Researcher: The target is an AA1-like domain-containing protein from Aspergillus.

Target sequence: MQLPTLLTTLLITTATTTTAIPTSPKRGTLNPLQISSLTARTLSDLDFGLLNLTLSDPNTDSPPTICNVNWHPTQPVPVSTTVKCYNPAYEVSFPEGLGSHIDRFTLRVQTTNSSALVEQGEVRLDAYTDASQWVCRNRTAEYIKTQCAYSGVLEVAL

Starting minibinder: GFSDEQLWDAKQIAKNVRKYAKETGSKDSKEEIIQFIKIAVAVQFGELVSDPQFDKDFDEFINS

Predicted structure:
């Protein structure tokens, strides 16, 4: 019954149209990337930092790959720098830089032009807000100034 | 010896340590720089510098 006072039915239907609630699976939505063994270290006797991770992409059949970043903590990694992983279909970057403070930074993971997919995502590592997950300790060994490690698998939403 | 992934890692580390030493005008000897590379690689691999198997694998790497 379509009356010219459609405003009342529109108000009811638009406010209550459960048929507008998306129930469809997100089939075009990519699964998060999975990062395991994420660690970052700065050394005591050399201006040298090491960051290592294993990257799994559930959206492809590719095996996991490692990504290794080394830098000089007193000369931060520029925001424009990308570092290719062992599988060069993937690269990492640091949108806020990466310097001497490995307890907090943003990690970006993205595909390169060697990948059939276009994927990118960012995740924040913060030992102060996520202390049970991004765990940092000072002077864990003679050569290590600071070591941080992620507890578990870190998902990167795409 | 080191795996293919370990060689890839160790090569990057060695390159960057040597580059930094040159850029900062380091007075360290070749042997001191190699020791820094060895420490960094051991840290990266979660190995002890003194472990006999790591020592052997590192020597093969650095002399290749």
């Amino acid at each position: 019954m379509q009356l010219p006072t459609l405003l009342t039915t529109l108000l009811i239907t638009t406010a209550t149209t459960t048929t507008a609630i998306p129930t469809s699976p997100k089939r075009g939505t990519l699964n998060p990337l999975q990062i395991s063994s994420l660690t970052a270290r700065t050394l005591s006797d050399l201006d040298f930092g090491l960051l290592n991770l294993t990257l799994s992409d559930p959206n492809t059949d590719s095996p996991p790959t490692i990504c290794n970043v080394n830098w000089h903590p007193t000369q931060p990694v520029p925001v424009s720098t990308t570092v290719k992983c062992y599988n060069p279909a993937y690269e990492v970057s640091f949108p806020e830089g990466l310097g001497s403070h490995i307890d907090r930074f943003t990690l970006r993971v993205q595909t390169t032009n060697s990948s059939a997919l276009v994927e990118q995502g960012e995740v924040r590592l913060d030992a102060y807000t996520d202390a049970s997950q991004w765990v940092c300790r000072n002077r864990t060994a003679e050569y290590i100034k600071t070591q941080c490690a992620y507890s578990g698998v870190l998902e990167v939403a795409l | 010896g080191f795996s293919d992934e370990q060689l890839w890692d160790a090569k990057q580390i060695a390159k960057n340590v040597r580059k930094y030493a040159k850029e900062t005008g380091s007075k360290d000897s070749k042997e001191e720089i190699i020791q820094f590379i060895k420490i960094a690689v051991a840290v990266q691999f979660g190995e002890l510098v003194s472990d006999p198997q790591f020592d052997k694998d590192f020597d093969e790497f650095i002399n290749s």

Modeller: Every structure and change in binding here comes from computation, not measurement.

Researcher: The first trial is I39K, in the binder's second helix, where isoleucine rests against target Y143. What happens?

Modeller: The swap is computed to be unfavorable, so the starting design remains the parent. Lysine still reaches Y143, but may suit the ring less well than a nonpolar side chain. Contacts also shift elsewhere: some form, while binder D9 loses target N68 and binder I13 loses target F48.

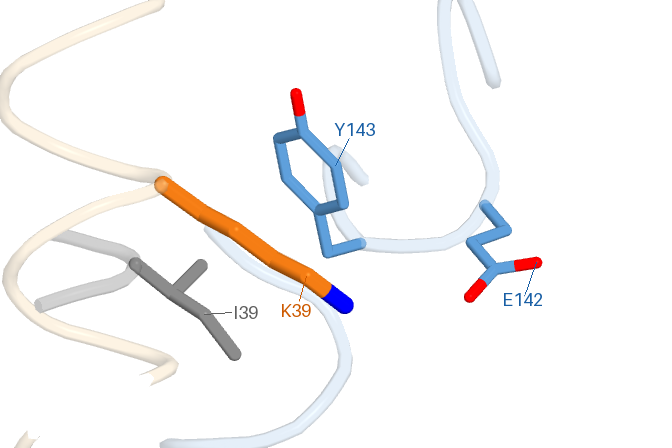
I39K beside target E142 and Y143, with the old side chain gray, the new one orange and target residues blue. The close-ups each come from a single predicted structure, whose polar contacts are dashed; the discussion ignores those that don't recur across predictions.

Researcher: What about V17I, in the first helix? The valine touches target F48.

Modeller: It comes out ahead in the prediction and becomes the parent. Isoleucine keeps the F48 contact, while binder N16 gains a hydrogen bond to the backbone of target N70, binder Y20 reaches target Q75, and the backbone of binder V43 bonds to target R41. The extra carbon may adjust how this particular parent sits.

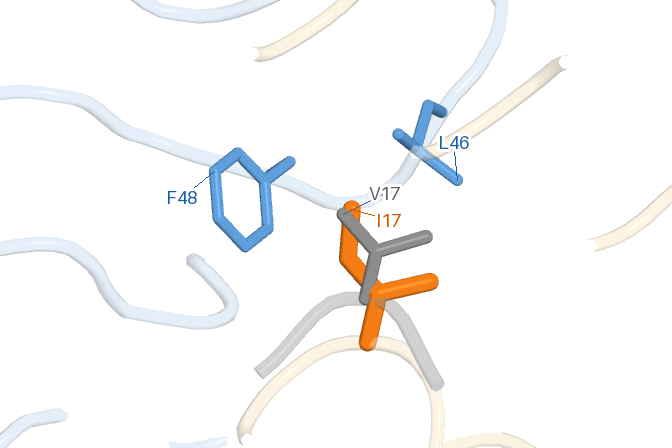
V17I with target L46 and F48.

Researcher: And I17A, at that same contact with target F48?

Modeller: That is expected to hurt, so I17 stays. Alanine has no consistent target contact, several hydrogen bonds disappear elsewhere, and binder F36 now meets F48. In this parent, a methyl group seems too short to maintain the packing.

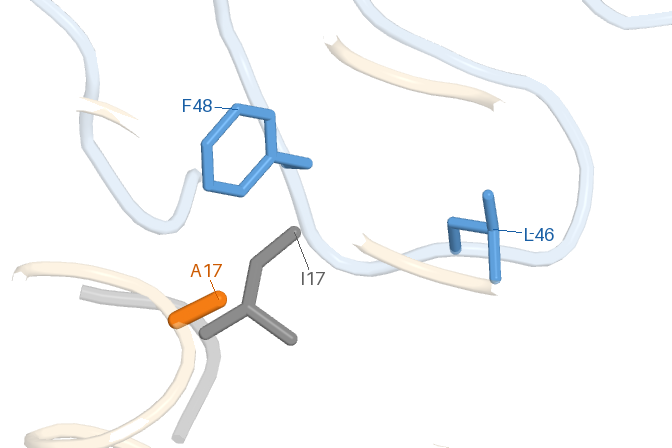
I17A with target L46 and F48.

Researcher: F36K changes a second-helix phenylalanine lying against target L46. How does it fare?

Modeller: It is computed to be favorable, and K36 is carried forward. Lysine also touches L46, and nothing else changes, so the contacts don't explain the gain. Possibly its hydrocarbon stem is enough for this loop leucine while its charged tip suits the surrounding water.

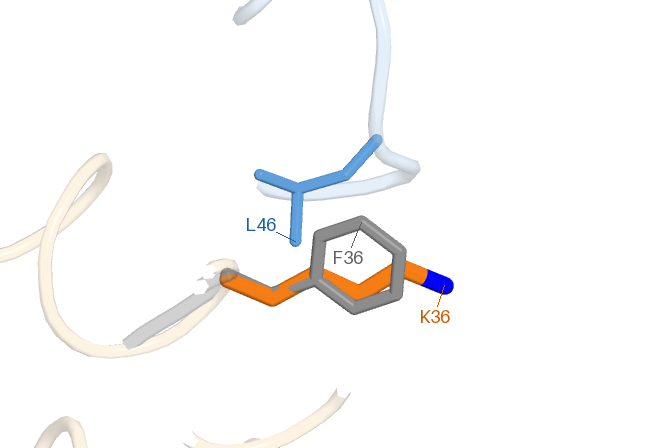
F36K next to target L46.

Researcher: In the same helix, Q44 packs against target L50 and hydrogen-bonds to target N52. What does Q44S do?

Modeller: The swap is expected to help, and it joins the parent. Serine retains L50 and bonds to N52 through both side chain and backbone. A shorter polar residue probably lets the helix settle closer to this target strand.

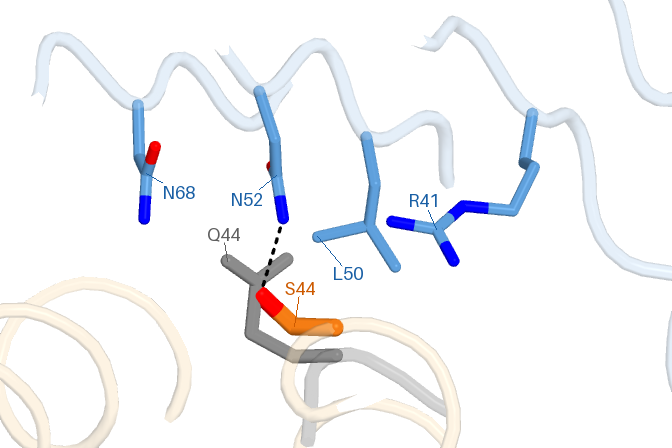
Q44S among target R41, L50, N52 and N68.

Researcher: Y20K replaces a first-helix tyrosine that hydrogen-bonds to target D47 and lies against D47, H72 and Q75. What is the result?

Modeller: It comes out far behind in the prediction. Lysine forms a salt bridge with D47 and still touches H72, but Q75 is lost. Farther off, binder W8 loses target I66 and N68, and binder S44 loses target L50. The new charge pair may come at the price of poorer seating across the interface.

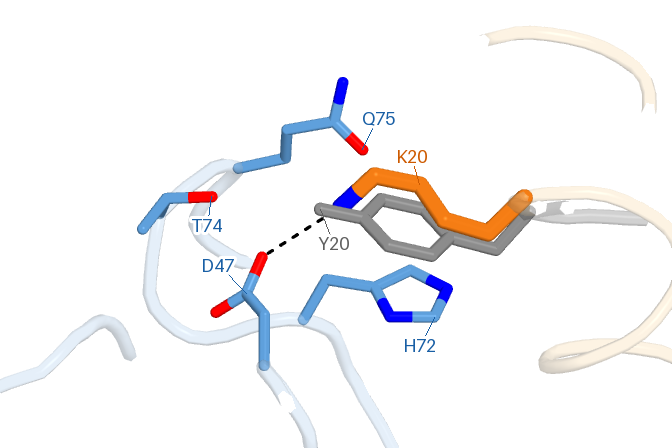
Y20K with target D47, H72, T74 and Q75.

Researcher: What about W8L? That first-helix tryptophan sits against target I66, N68, C85 and Y86.

Modeller: This is computed to be strongly unfavorable. Leucine only grazes Y86, and binder D9 loses its hydrogen bond and packing with target N68. New hydrogen bonds elsewhere do not make up for it. The broad indole ring apparently spans a patch of strand and loop that leucine cannot cover, despite being hydrophobic too.

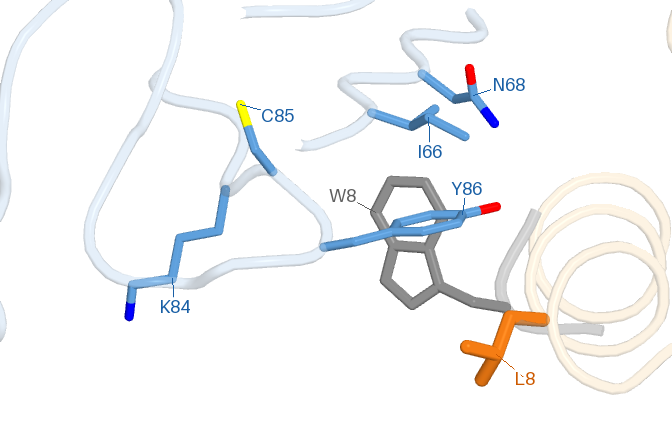
W8L with target I66, N68, K84, C85 and Y86.

Researcher: S44R changes the serine that touches target L50 and bonds to target N52. How does it compare?

Modeller: Arginine is expected to hurt, so S44 stays. It lies against L50 and N52 without the hydrogen bonds. Binder I13 also loses target L50 and N70, and binder N16 loses its bond to N70. That fits the idea that a long side chain here hinders a close approach.

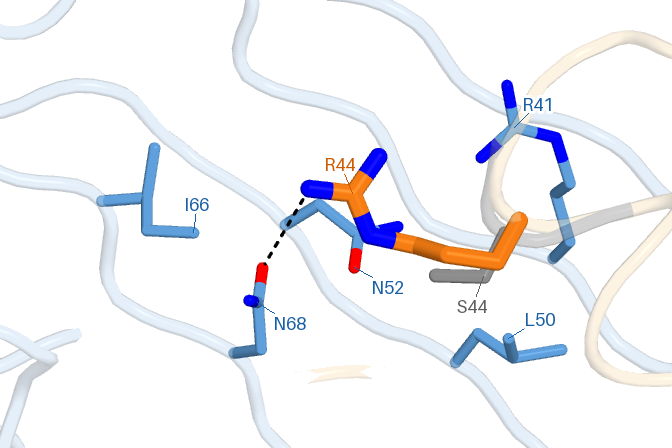
S44R among target R41, L50, N52, I66 and N68.

Researcher: In the first helix, N16 packs against and hydrogen-bonds to target N70, while its backbone bonds to target H72. What does N16I give?

Modeller: A design that comes out behind in the prediction. Isoleucine still touches N70, but both bonds vanish, and binder I13, V43 and S44 lose target L50. Asparagine's amide, whose bonding a hydrocarbon cannot replace, probably helps align the binder.

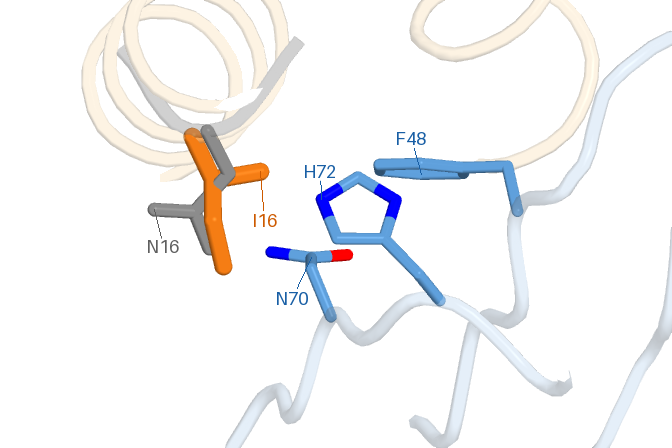
N16I with target F48, N70 and H72.

Researcher: And Q12N? This first-helix glutamine only brushes target N68 and N70.

Modeller: It is computed to be about neutral, and the parent is kept. Asparagine just skims N70, which suggests that neither amide contributes much.

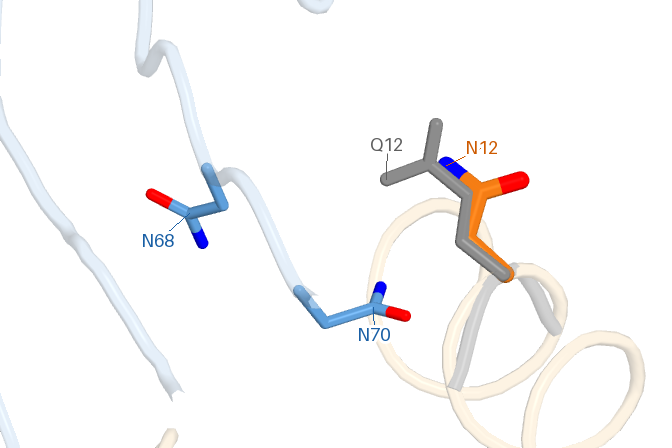
Q12N near target N68 and N70.

Researcher: I17L returns to the isoleucine against target F48. What changes?

Modeller: It comes out roughly level in the prediction, so I17 remains. Leucine touches target L46 as well as F48, but the wider reach seems to add little.

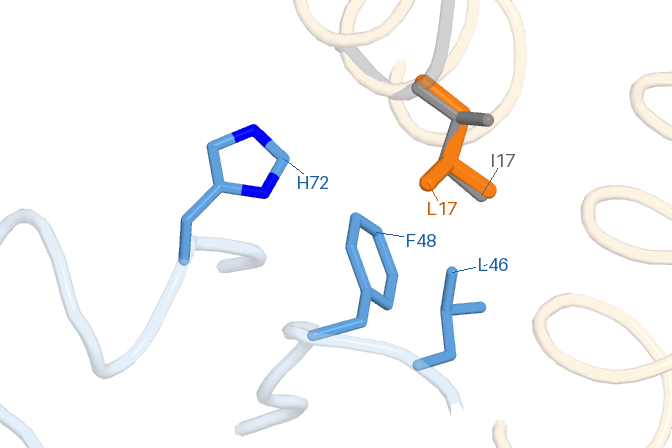
I17L with target L46, F48 and H72.

Researcher: A40, in the second helix, also meets target F48. How does A40F do?

Modeller: It is expected to hurt badly. Phenylalanine contacts target L43, L46 and F48, while binder V43 loses L43. The ring probably crowds a space that alanine fits, displacing its neighbor. Touching more residues need not mean fitting better.

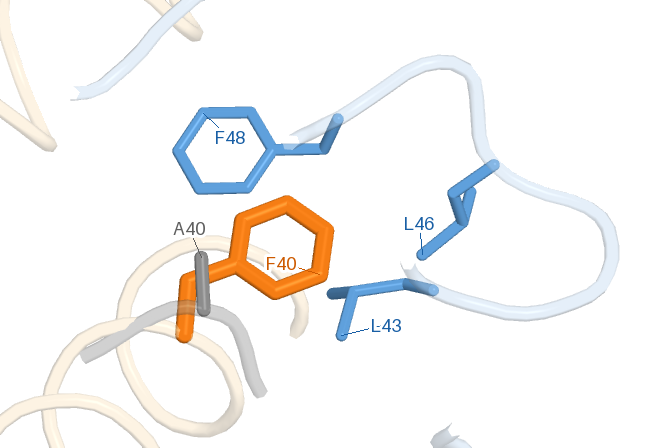
A40F among target L43, L46 and F48.

Researcher: What about I17V, restoring the starting residue at the contact with target F48?

Modeller: It is expected to make little difference, and I17 is kept. Valine still meets F48. Isoleucine's earlier advantage does not show in this parent, perhaps because K36 and S44 are now present, though the contacts don't establish that.

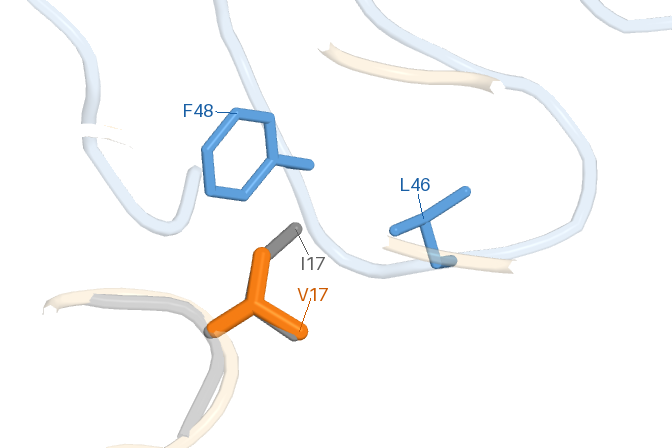
I17V beside target L46 and F48.

Researcher: D4, near the start of the first helix, makes only slight contact with target Y86. What does D4E do?

Modeller: It comes out about even in the prediction, so D4 stays. The longer glutamate reaches Y86 and forms a hydrogen bond. Such a bond may gain little if both groups can bond just as well to water.

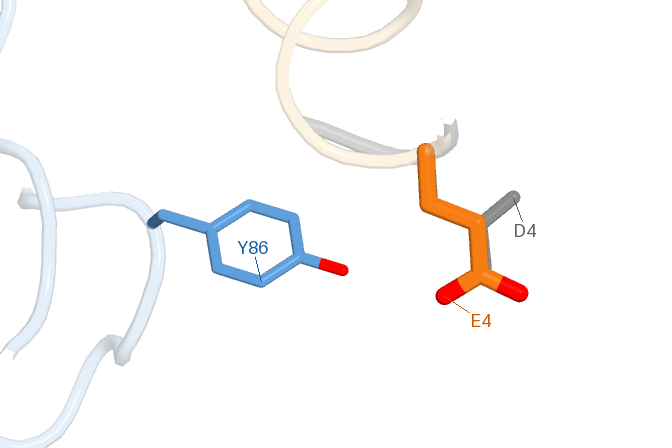
D4E next to target Y86.

Researcher: And I17A in the current parent, again replacing the isoleucine on target F48?

Modeller: This time it is computed to be roughly neutral, and the parent stands. Alanine now maintains contact with F48, which it did not before. The effect of a swap may depend on the rest of the binder.

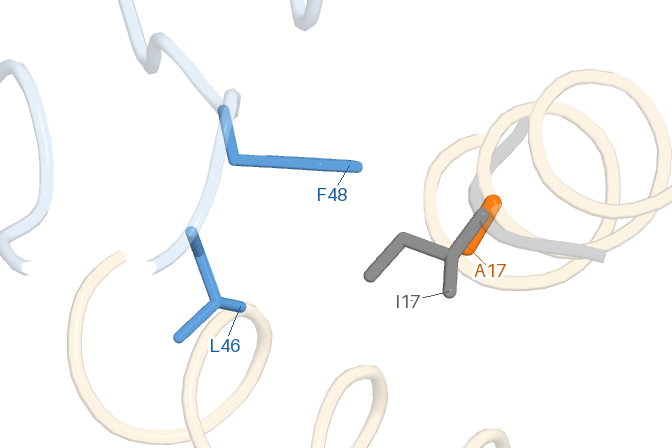
I17A near target L46 and F48.

Researcher: I17Y puts an aromatic ring where that isoleucine meets target F48. How does it fare?

Modeller: It is expected neither to help nor to hurt much, so I17 is retained. Tyrosine lies against target L46 and F48, as leucine does. In this parent, the position seems to have room for a large side chain without needing one.

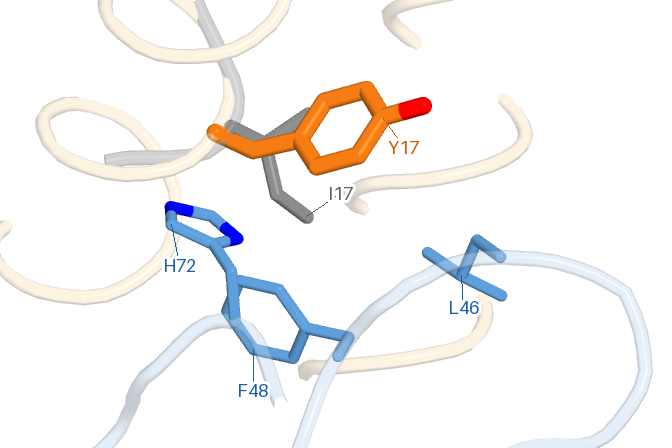
I17Y with target L46, F48 and H72.

Researcher: What about Q12M, at the glutamine that lightly touches target N68 and N70?

Modeller: The computed effect is negligible, and Q12 stays. Methionine settles against N68, but a nonpolar side chain probably gains little from resting on a polar amide.

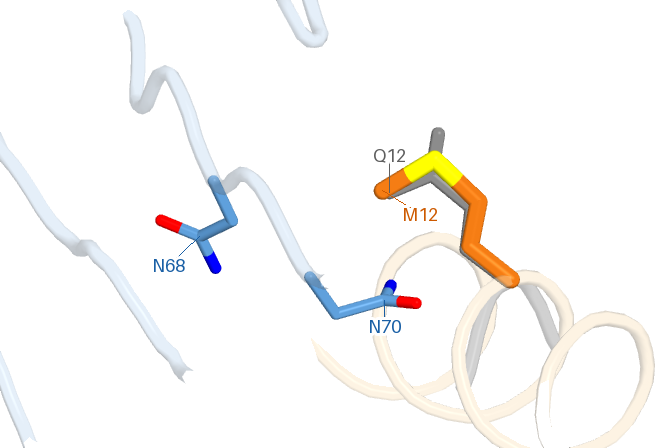
Q12M beside target N68 and N70.

Researcher: Y20E replaces the tyrosine that bonds to target D47 and rests on D47, H72 and Q75. What happens?

Modeller: It comes out on a par with the parent in the prediction, and Y20 is kept. Glutamate brings a negative charge close to the negative D47, but it hydrogen-bonds to H72 and Q75 and still packs against H72. Those bonds may offset the repulsion. Unlike lysine, it leaves the rest of the interface intact, so charge pairing with D47 alone is a poor guide here.

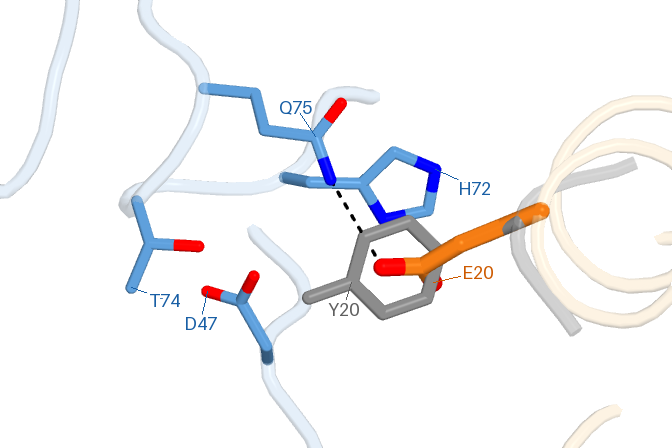
Y20E among target D47, H72, T74 and Q75.

Researcher: V49 sits in a binder loop, against target Y143. What does V49A give?

Modeller: It is computed to make little difference, and the parent is unchanged. Alanine has no lasting contact with the target, which suggests that valine's contact with Y143 contributes little.

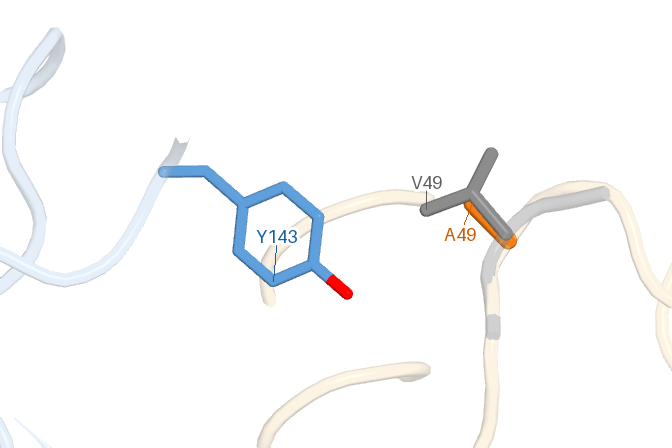
V49A near target Y143.

Researcher: Which design is best overall?

Modeller: The one carrying V17I, F36K and Q44S. It comes out far ahead of the start in the prediction, and its interface is modelled with confidence.

Final minibinder: GFSDEQLWDAKQIAKNIRKYAKETGSKDSKEEIIQKIKIAVAVSFGELVSDPQFDKDFDEFINS

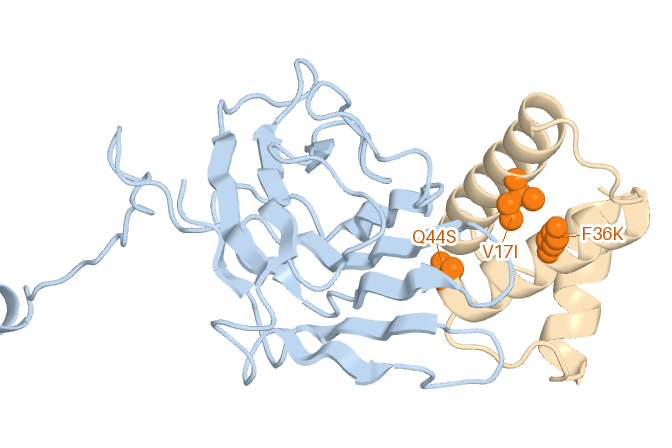
The whole final complex, with the target pale blue, the binder pale orange and the side chains changed by V17I, F36K and Q44S as orange spheres.

Researcher: So what does this target want from a binder?

Modeller: On the binder's first helix, the predictions favor a broad aromatic ring at position 8, covering target I66, N68, C85 and Y86, and a hydrogen-bonding amide at 16, facing target N70. Position 20 does well with tyrosine or glutamate, both of which reach target H72 and Q75. Position 17 should stay in contact with target F48. Isoleucine does so throughout, though smaller and larger residues serve about as well once K36 and S44 are in place.

On the second helix, they favor nonpolar isoleucine at 39 against target Y143, a small residue at 40 against target F48, and a short polar one at 44 bonding to target N52. Lysine is preferred to phenylalanine at 36. Binder E5, D9, I13 and V43 also line the interface, but no swap tests them, while positions 4, 12 and 49 tolerate the swaps tried.

The predictions argue against leucine at 8, a hydrocarbon in place of the amide at 16, lysine at 20 or 39, a bulky ring at 40 and a long side chain at 44. Each of these costs contacts beyond its own position, so a new salt bridge or a larger contact patch is best judged by what happens to the whole interface.